Client: The target is a ParB-like nuclease family protein.

Target sequence: MSQARVPFPLLAVVPAELRGIILDFHWDTELLHGLELPVSRVDVAELEWHLELPFWAHAERPFQVSPLQVTARPEVYPEQYARTMAADLRYPLDAVRRPDGRVTILDGVHRLLRAWMSRQAVVRVRVLEWDELDAIAVTR

Starting binder: MERLIKRVRKFLKEARETLKKYKRGPRDNRDYEERKKVYNKFMHRFVKYQDKLKKEEKKSGGSSSELNSLKNDVNKYAFKFYLFFF

Here is the predicted structure of the unmutated complex.
């Protein structure tokens, strides 16, 4: 039996740059955390483009500032900077492999920025395949 | 309708109190993971009430100022919880 996925709650305010990057349905973070996914080593250079995207909130509005903007102006974005500096790289990022082959991050953009700032060549990533998304999707 | 409105208002009060409790950012990965559970629980409820309020609006042939106010508040707190986590 096919069940309809619940839309991502903030879908209406996702900017164009993040469409096709942020999943357009609501998914359960505890289900993702509980999956036994293989850990891959992924070049930071292959994920670096995420750092230019406005993932992070500013002034109580979502999707306003990129990780690179935070590093350029840490005094303007002290909370996001502090979260980045506290990020723990022992824990792999969570990502999904898109049908077009791209790997897009589900969770761990602060860890990616931390790795990039530390000049690390690779990060550890748990990659969920596109046809495995039903394992984390919230349905009606 | 009256029962739904009461439940949403109670939930919004819970949401406000939870945000006050977690006003600072996470200090370490363990704190971060615990906050993901709080985020997950509340976000499921925001989605549920978004749907129920939308259905209630359809039943009444349009929206009232009270339904509009609740819809706006549910959306506002969903944004605030996303800020809290991401």

Consultant: All structures and outcomes here are computed predictions, so real binding may differ.

Client: What happens with K48L, in the binder's second helix?

Consultant: Lys48 has no lasting contact with the target. The replacement ranks worse, and the binder can no longer be placed reliably. The contacts do not explain why.

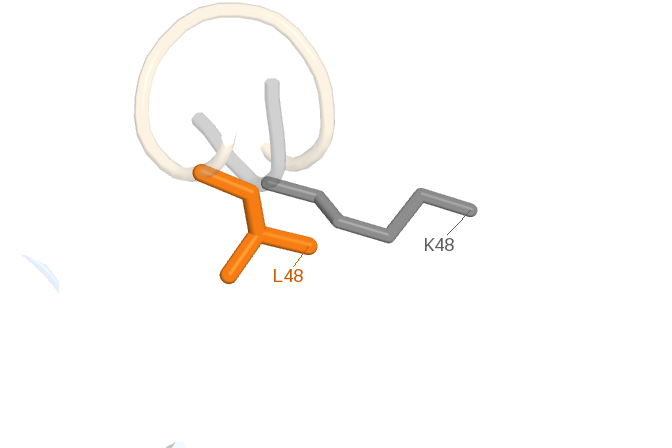
K48L, with the old side chain gray and the new one orange; target residues, blue in close-ups, are too distant to be drawn here. Throughout, dashed lines are the polar contacts of just the one model drawn; the text counts only contacts that most of the models share.

Client: And Q50L, in the same helix?

Consultant: Gln50 only grazes the target's Pro9. Leucine brings a large predicted loss and leaves the binding arrangement uncertain. Perhaps this spot needs a polar side chain able to hydrogen-bond.

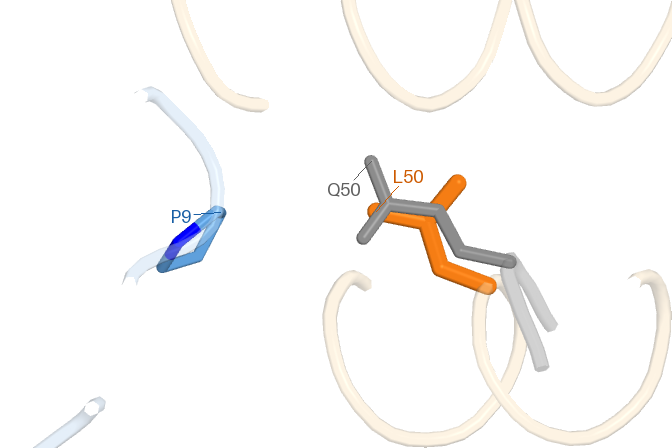
Q50L beside the target's Pro9.

Client: What about L83Y, in the third helix?

Consultant: Leu83 rests against the target's Ala57, Glu60 and Pro62. The tyrosine version is predicted to bind better and becomes the running best. Tyr83 still touches Ala57, and its backbone hydrogen-bonds to the target's Arg83, while the binder's Phe85 loses such a bond. The binder's Phe86 also reaches the target's Trp27, so the gain may come from reseating the chain's end.

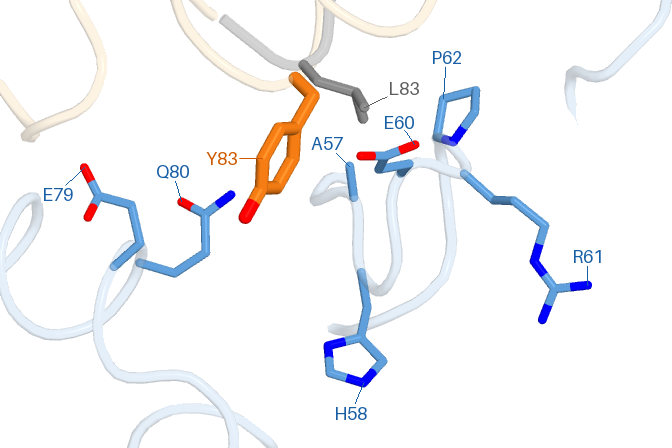
L83Y among the target's Ala57, Glu60, Pro62 and neighbors.

Client: What does F86N do at the binder's tip?

Consultant: Phe86 lies against the target's Trp27, and its backbone bonds to the target's Arg83. This step ranks far worse than the running best, with no dependable placement. A small amide probably cannot replace the contact between aromatic rings.

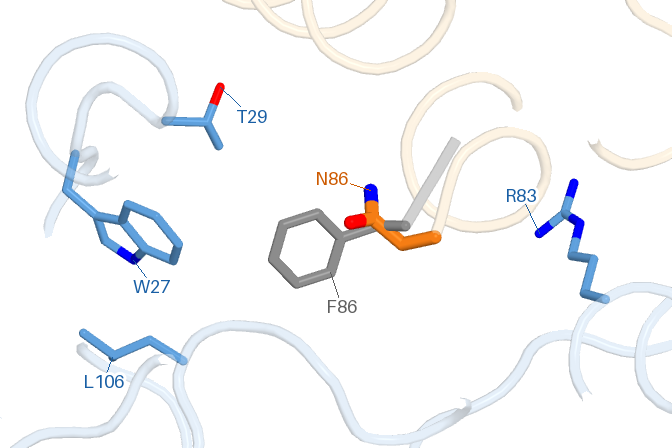
F86N with the target's Trp27, Thr29, Arg83 and Leu106.

Client: How does A78W fare, in the third helix?

Consultant: Ala78 just brushes the target's Leu10. With tryptophan, the design is expected to be a much weaker binder. The ring reaches the target's Pro9 and His26, but the binder's Tyr39 shifts off the target's Thr29, and the binder's Asn40 loses its bond to that threonine's backbone. The added bulk seems to displace the second helix.

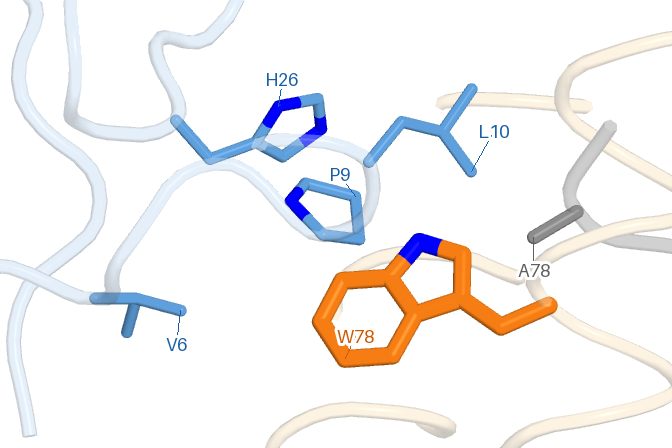
A78W with the target's Val6, Pro9, Leu10 and His26.

Client: And N40S, in the second helix?

Consultant: Asn40 hydrogen-bonds to the target's Asp28 and Thr29, including the threonine's backbone. The predicted loss is large, and no clear binding arrangement emerges. Serine is probably too short to bridge these partners, as an amide can by donating and accepting bonds through separate atoms.

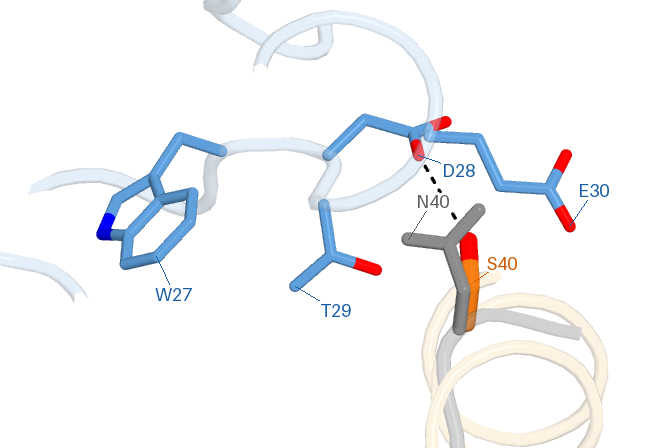
N40S beside the target's Trp27, Asp28, Thr29 and Glu30.

Client: What about V47F, two turns along?

Consultant: Val47 nestles among the target's Val6, Pro9 and His26. The variant is predicted to bind worse. Phenylalanine adds the target's Pro7 and Arg140 but leaves His26, which also loses its hydrogen bond from the binder's His44. The ring may be too large to let the helix sit properly.

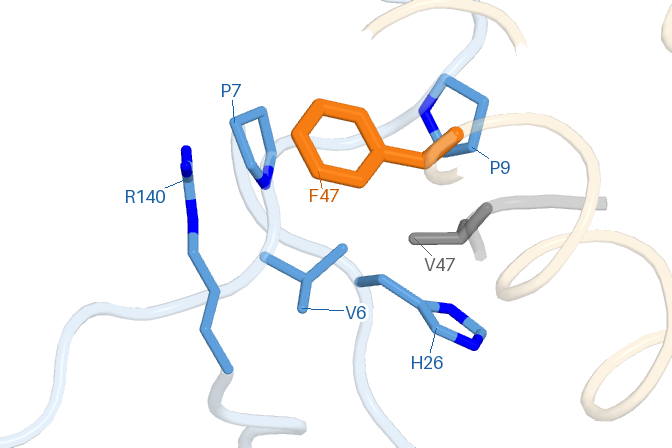
V47F among the target's Val6, Pro7, Pro9, His26 and Arg140.

Client: What comes of F84Y, in the third helix?

Consultant: Phe84 makes only glancing contact with the target's Arg83. Adding the hydroxyl ranks far worse. Tyrosine's contact is just as faint, and the binder's Asn40 fits less closely against the target's Asp28. These small changes do not explain so large a loss.

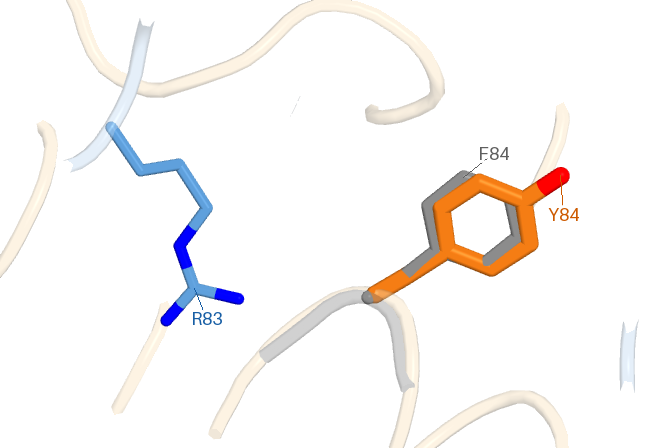
F84Y near the target's Arg83.

Client: Back at the tip, how about F86K?

Consultant: Phe86, as before, meets the target's Trp27 and Arg83. Lysine gives a predicted loss. It keeps the backbone bond to Arg83, hydrogen-bonds to the target's Leu106 backbone and forms a salt bridge with the target's Asp107, but gives up Trp27. Those polar links may soften the loss compared with asparagine, without making up for the ring.

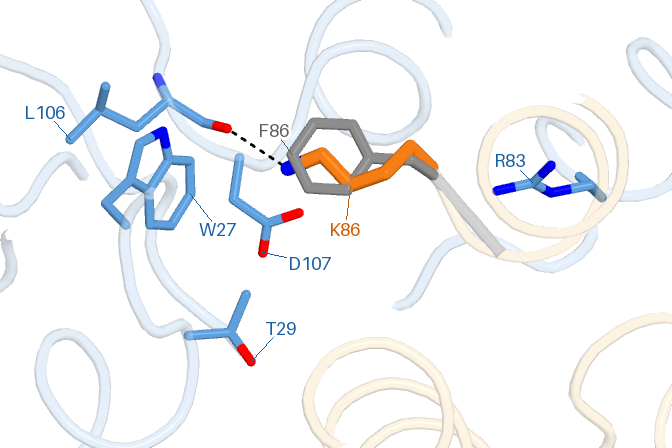
F86K with the target's Trp27, Arg83, Leu106 and Asp107.

Client: And N29P, in the loop before the second helix?

Consultant: Asn29 touches the target's Asp88 and Tyr91. Proline ranks better, joining L83Y in the running best. Pro29 sits against the target's Ala86 instead, while the binder's Tyr32 gains contact with the target's His33, Tyr91 and Arg111. Proline restricts the backbone, which may hold the loop in a shape that presents Tyr32 well.

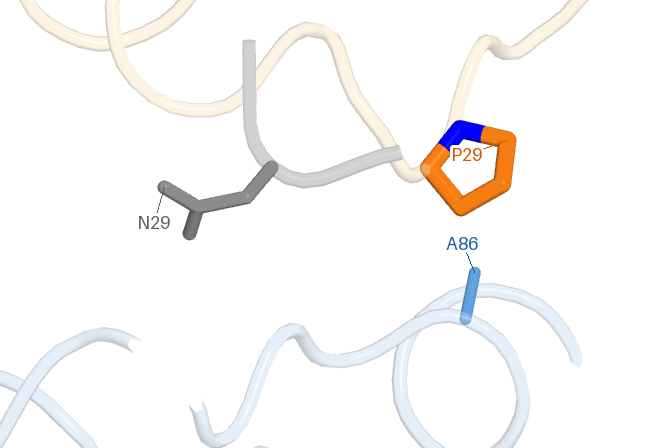
N29P near the target's Ala86, with the old binder laid onto the new pose.

Client: What happens with Y83D?

Consultant: In the running best, Tyr83 touches the target's Ala57, Glu79 and Gln80, hydrogen-bonding to Glu79 and, through its own backbone, to the target's Arg83. Aspartate is a predicted gain and is carried forward. It keeps only Ala57 and the backbone bond, while the binder's Lys37 meets the target's Glu30. The binder's Arg35 also no longer sits close to Arg83, so reduced repulsion between positive charges may contribute.

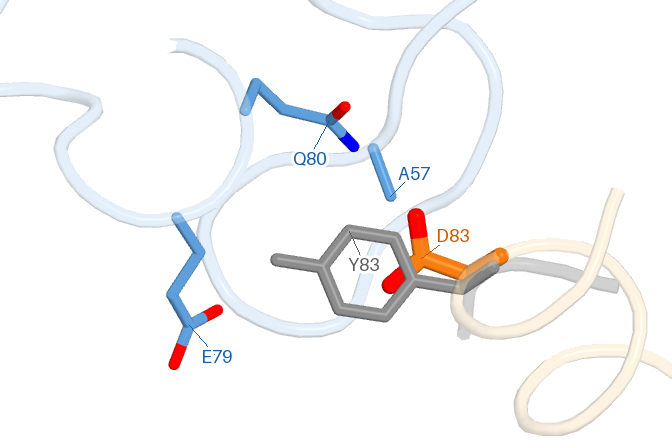
Y83D with the target's Ala57, Glu79 and Gln80.

Client: And next door, Y82R?

Consultant: Tyr82 lies on a hydrophobic patch formed by the target's Phe8, Leu10 and Phe63. The arginine version is predicted to bind far worse, and its position on the target becomes uncertain. A flexible, charged side chain is probably a poor match for that oily surface.

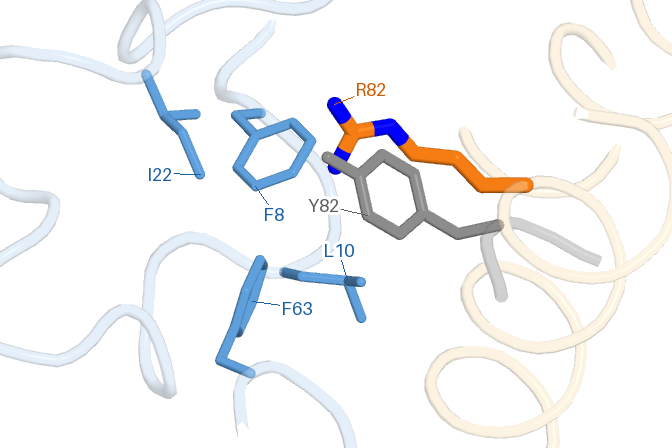
Y82R among the target's Phe8, Leu10, Ile22 and Phe63.

Client: How does M43F do, in the second helix?

Consultant: Met43 presses against the target's Pro9 and His26. This step ranks far worse. Phenylalanine touches the same pair, but the binder's Pro29, Lys37 and Asn40 lose close contact with the target's Ala86, Glu30 and Thr29, respectively. Flexible methionine may fit where a rigid ring shifts the helix.

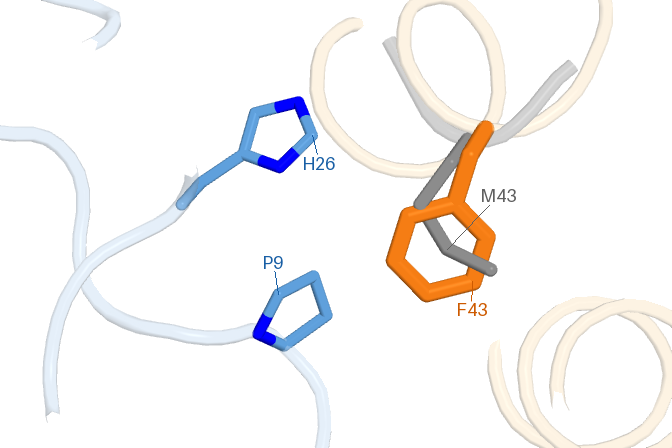
M43F beside the target's Pro9 and His26.

Client: What about D83A?

Consultant: Asp83 touches the target's Ala57 and bonds through its backbone to the target's Arg83. Alanine brings a large predicted loss. It contacts the target's Glu60 and Arg61 instead, and the binder's Tyr32 loses hydrogen bonds to the target's Asp107 and Arg111. Tyrosine and aspartate both support the backbone bond here, whereas leucine and alanine lack it, suggesting that backbone placement matters more than side-chain size.

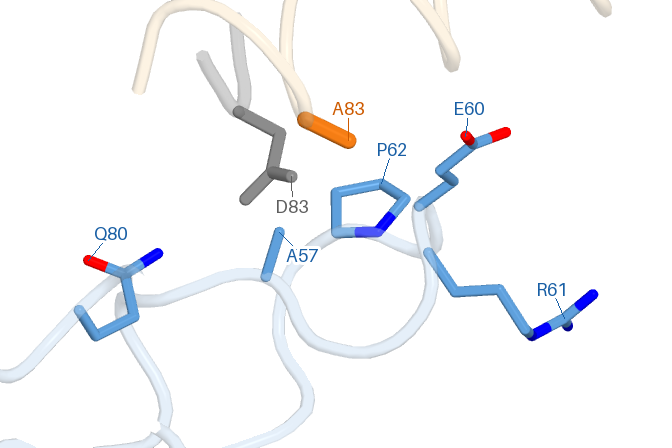
D83A with the target's Ala57, Glu60, Arg61, Pro62 and Gln80.

Client: And F85Y, at the end of the third helix?

Consultant: Phe85 only skims the target's Arg83. The replacement ranks about the same, so the running best keeps phenylalanine. Tyr85 hydrogen-bonds to the target's Asp107 and, through its backbone, to Arg83. However, the binder's Pro29 and Tyr32 lose contacts, so gains and losses plausibly cancel.

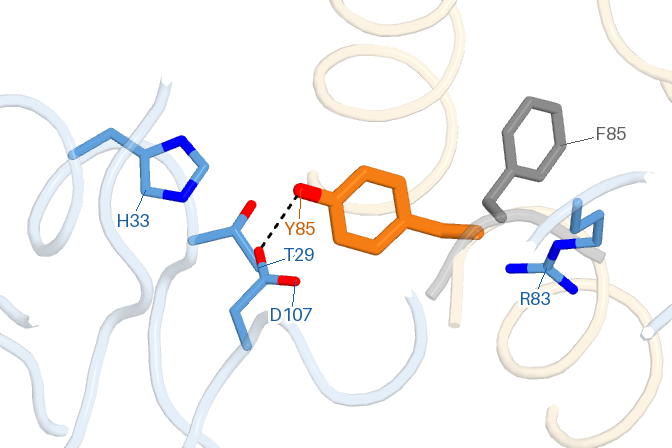
F85Y with the target's Thr29, His33, Arg83 and Asp107.

Client: What does Y39R do, in the second helix?

Consultant: Tyr39 leans on the target's Thr29. With arginine, the design is expected to be a far weaker binder. The new side chain hardly meets Thr29, and the binder's Pro29 leaves the target's Ala86. The flat ring probably provides a snug surface that arginine does not.

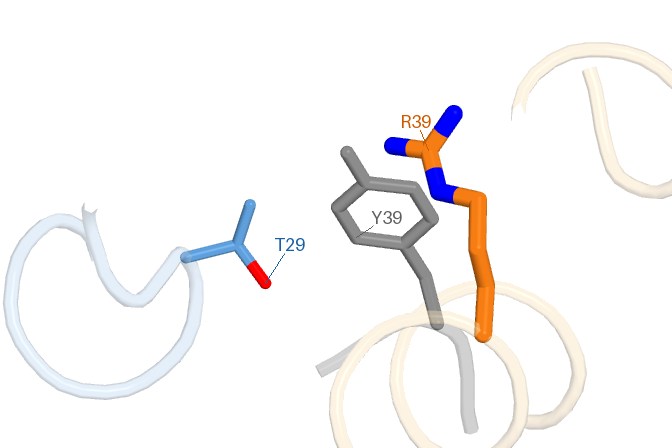
Y39R beside the target's Thr29.

Client: Which design is best overall?

Consultant: The one carrying N29P/L83D, with the aspartate reached by way of tyrosine. It ranks far better than the start, and its interface is predicted with confidence.

Final sequence: MERLIKRVRKFLKEARETLKKYKRGPRDPRDYEERKKVYNKFMHRFVKYQDKLKKEEKKSGGSSSELNSLKNDVNKYAFKFYDFFF

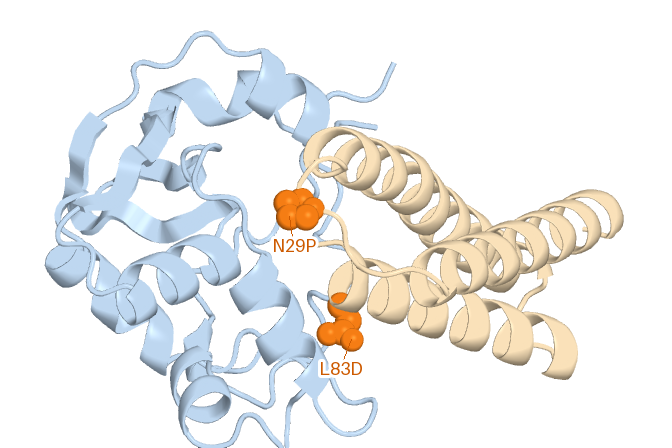
The final complex, with the target pale blue, the binder pale orange and the N29P/L83D side chains as orange spheres.

Client: So what does this target want from a binder?

Consultant: The predictions favor a second helix combining polar and hydrophobic contacts. The binder's Asn40 and His44 hydrogen-bond along the target's stretch from His26 to Glu30, while the binder's Tyr32 and Lys36 engage the target's Asp107. The binder's Tyr39 supplies a ring against the target's Thr29, and moderately sized Met43 and Val47 cover the target's Pro9 and His26. Proline is favored at position 29 in the preceding loop.

Toward the binder's end, they favor aromatic rings at 82, for the target's hydrophobic patch, and at 86, for its Trp27. Aspartate ranks best of the residues tried at 83, where the backbone bonds to the target's Arg83.

They disfavor bulky rings at binder positions 43, 47 and 78, shortening Asn40, alanine at 83, and swapping the rings at 39, 82 or 86 for charged or small polar groups. Even the binder's Lys48, Gln50 and Phe84, with little or no contact when replaced, are favored over the alternatives tried. Extra contacts bring no predicted gain when they unsettle the binder's Tyr32 or Asn40.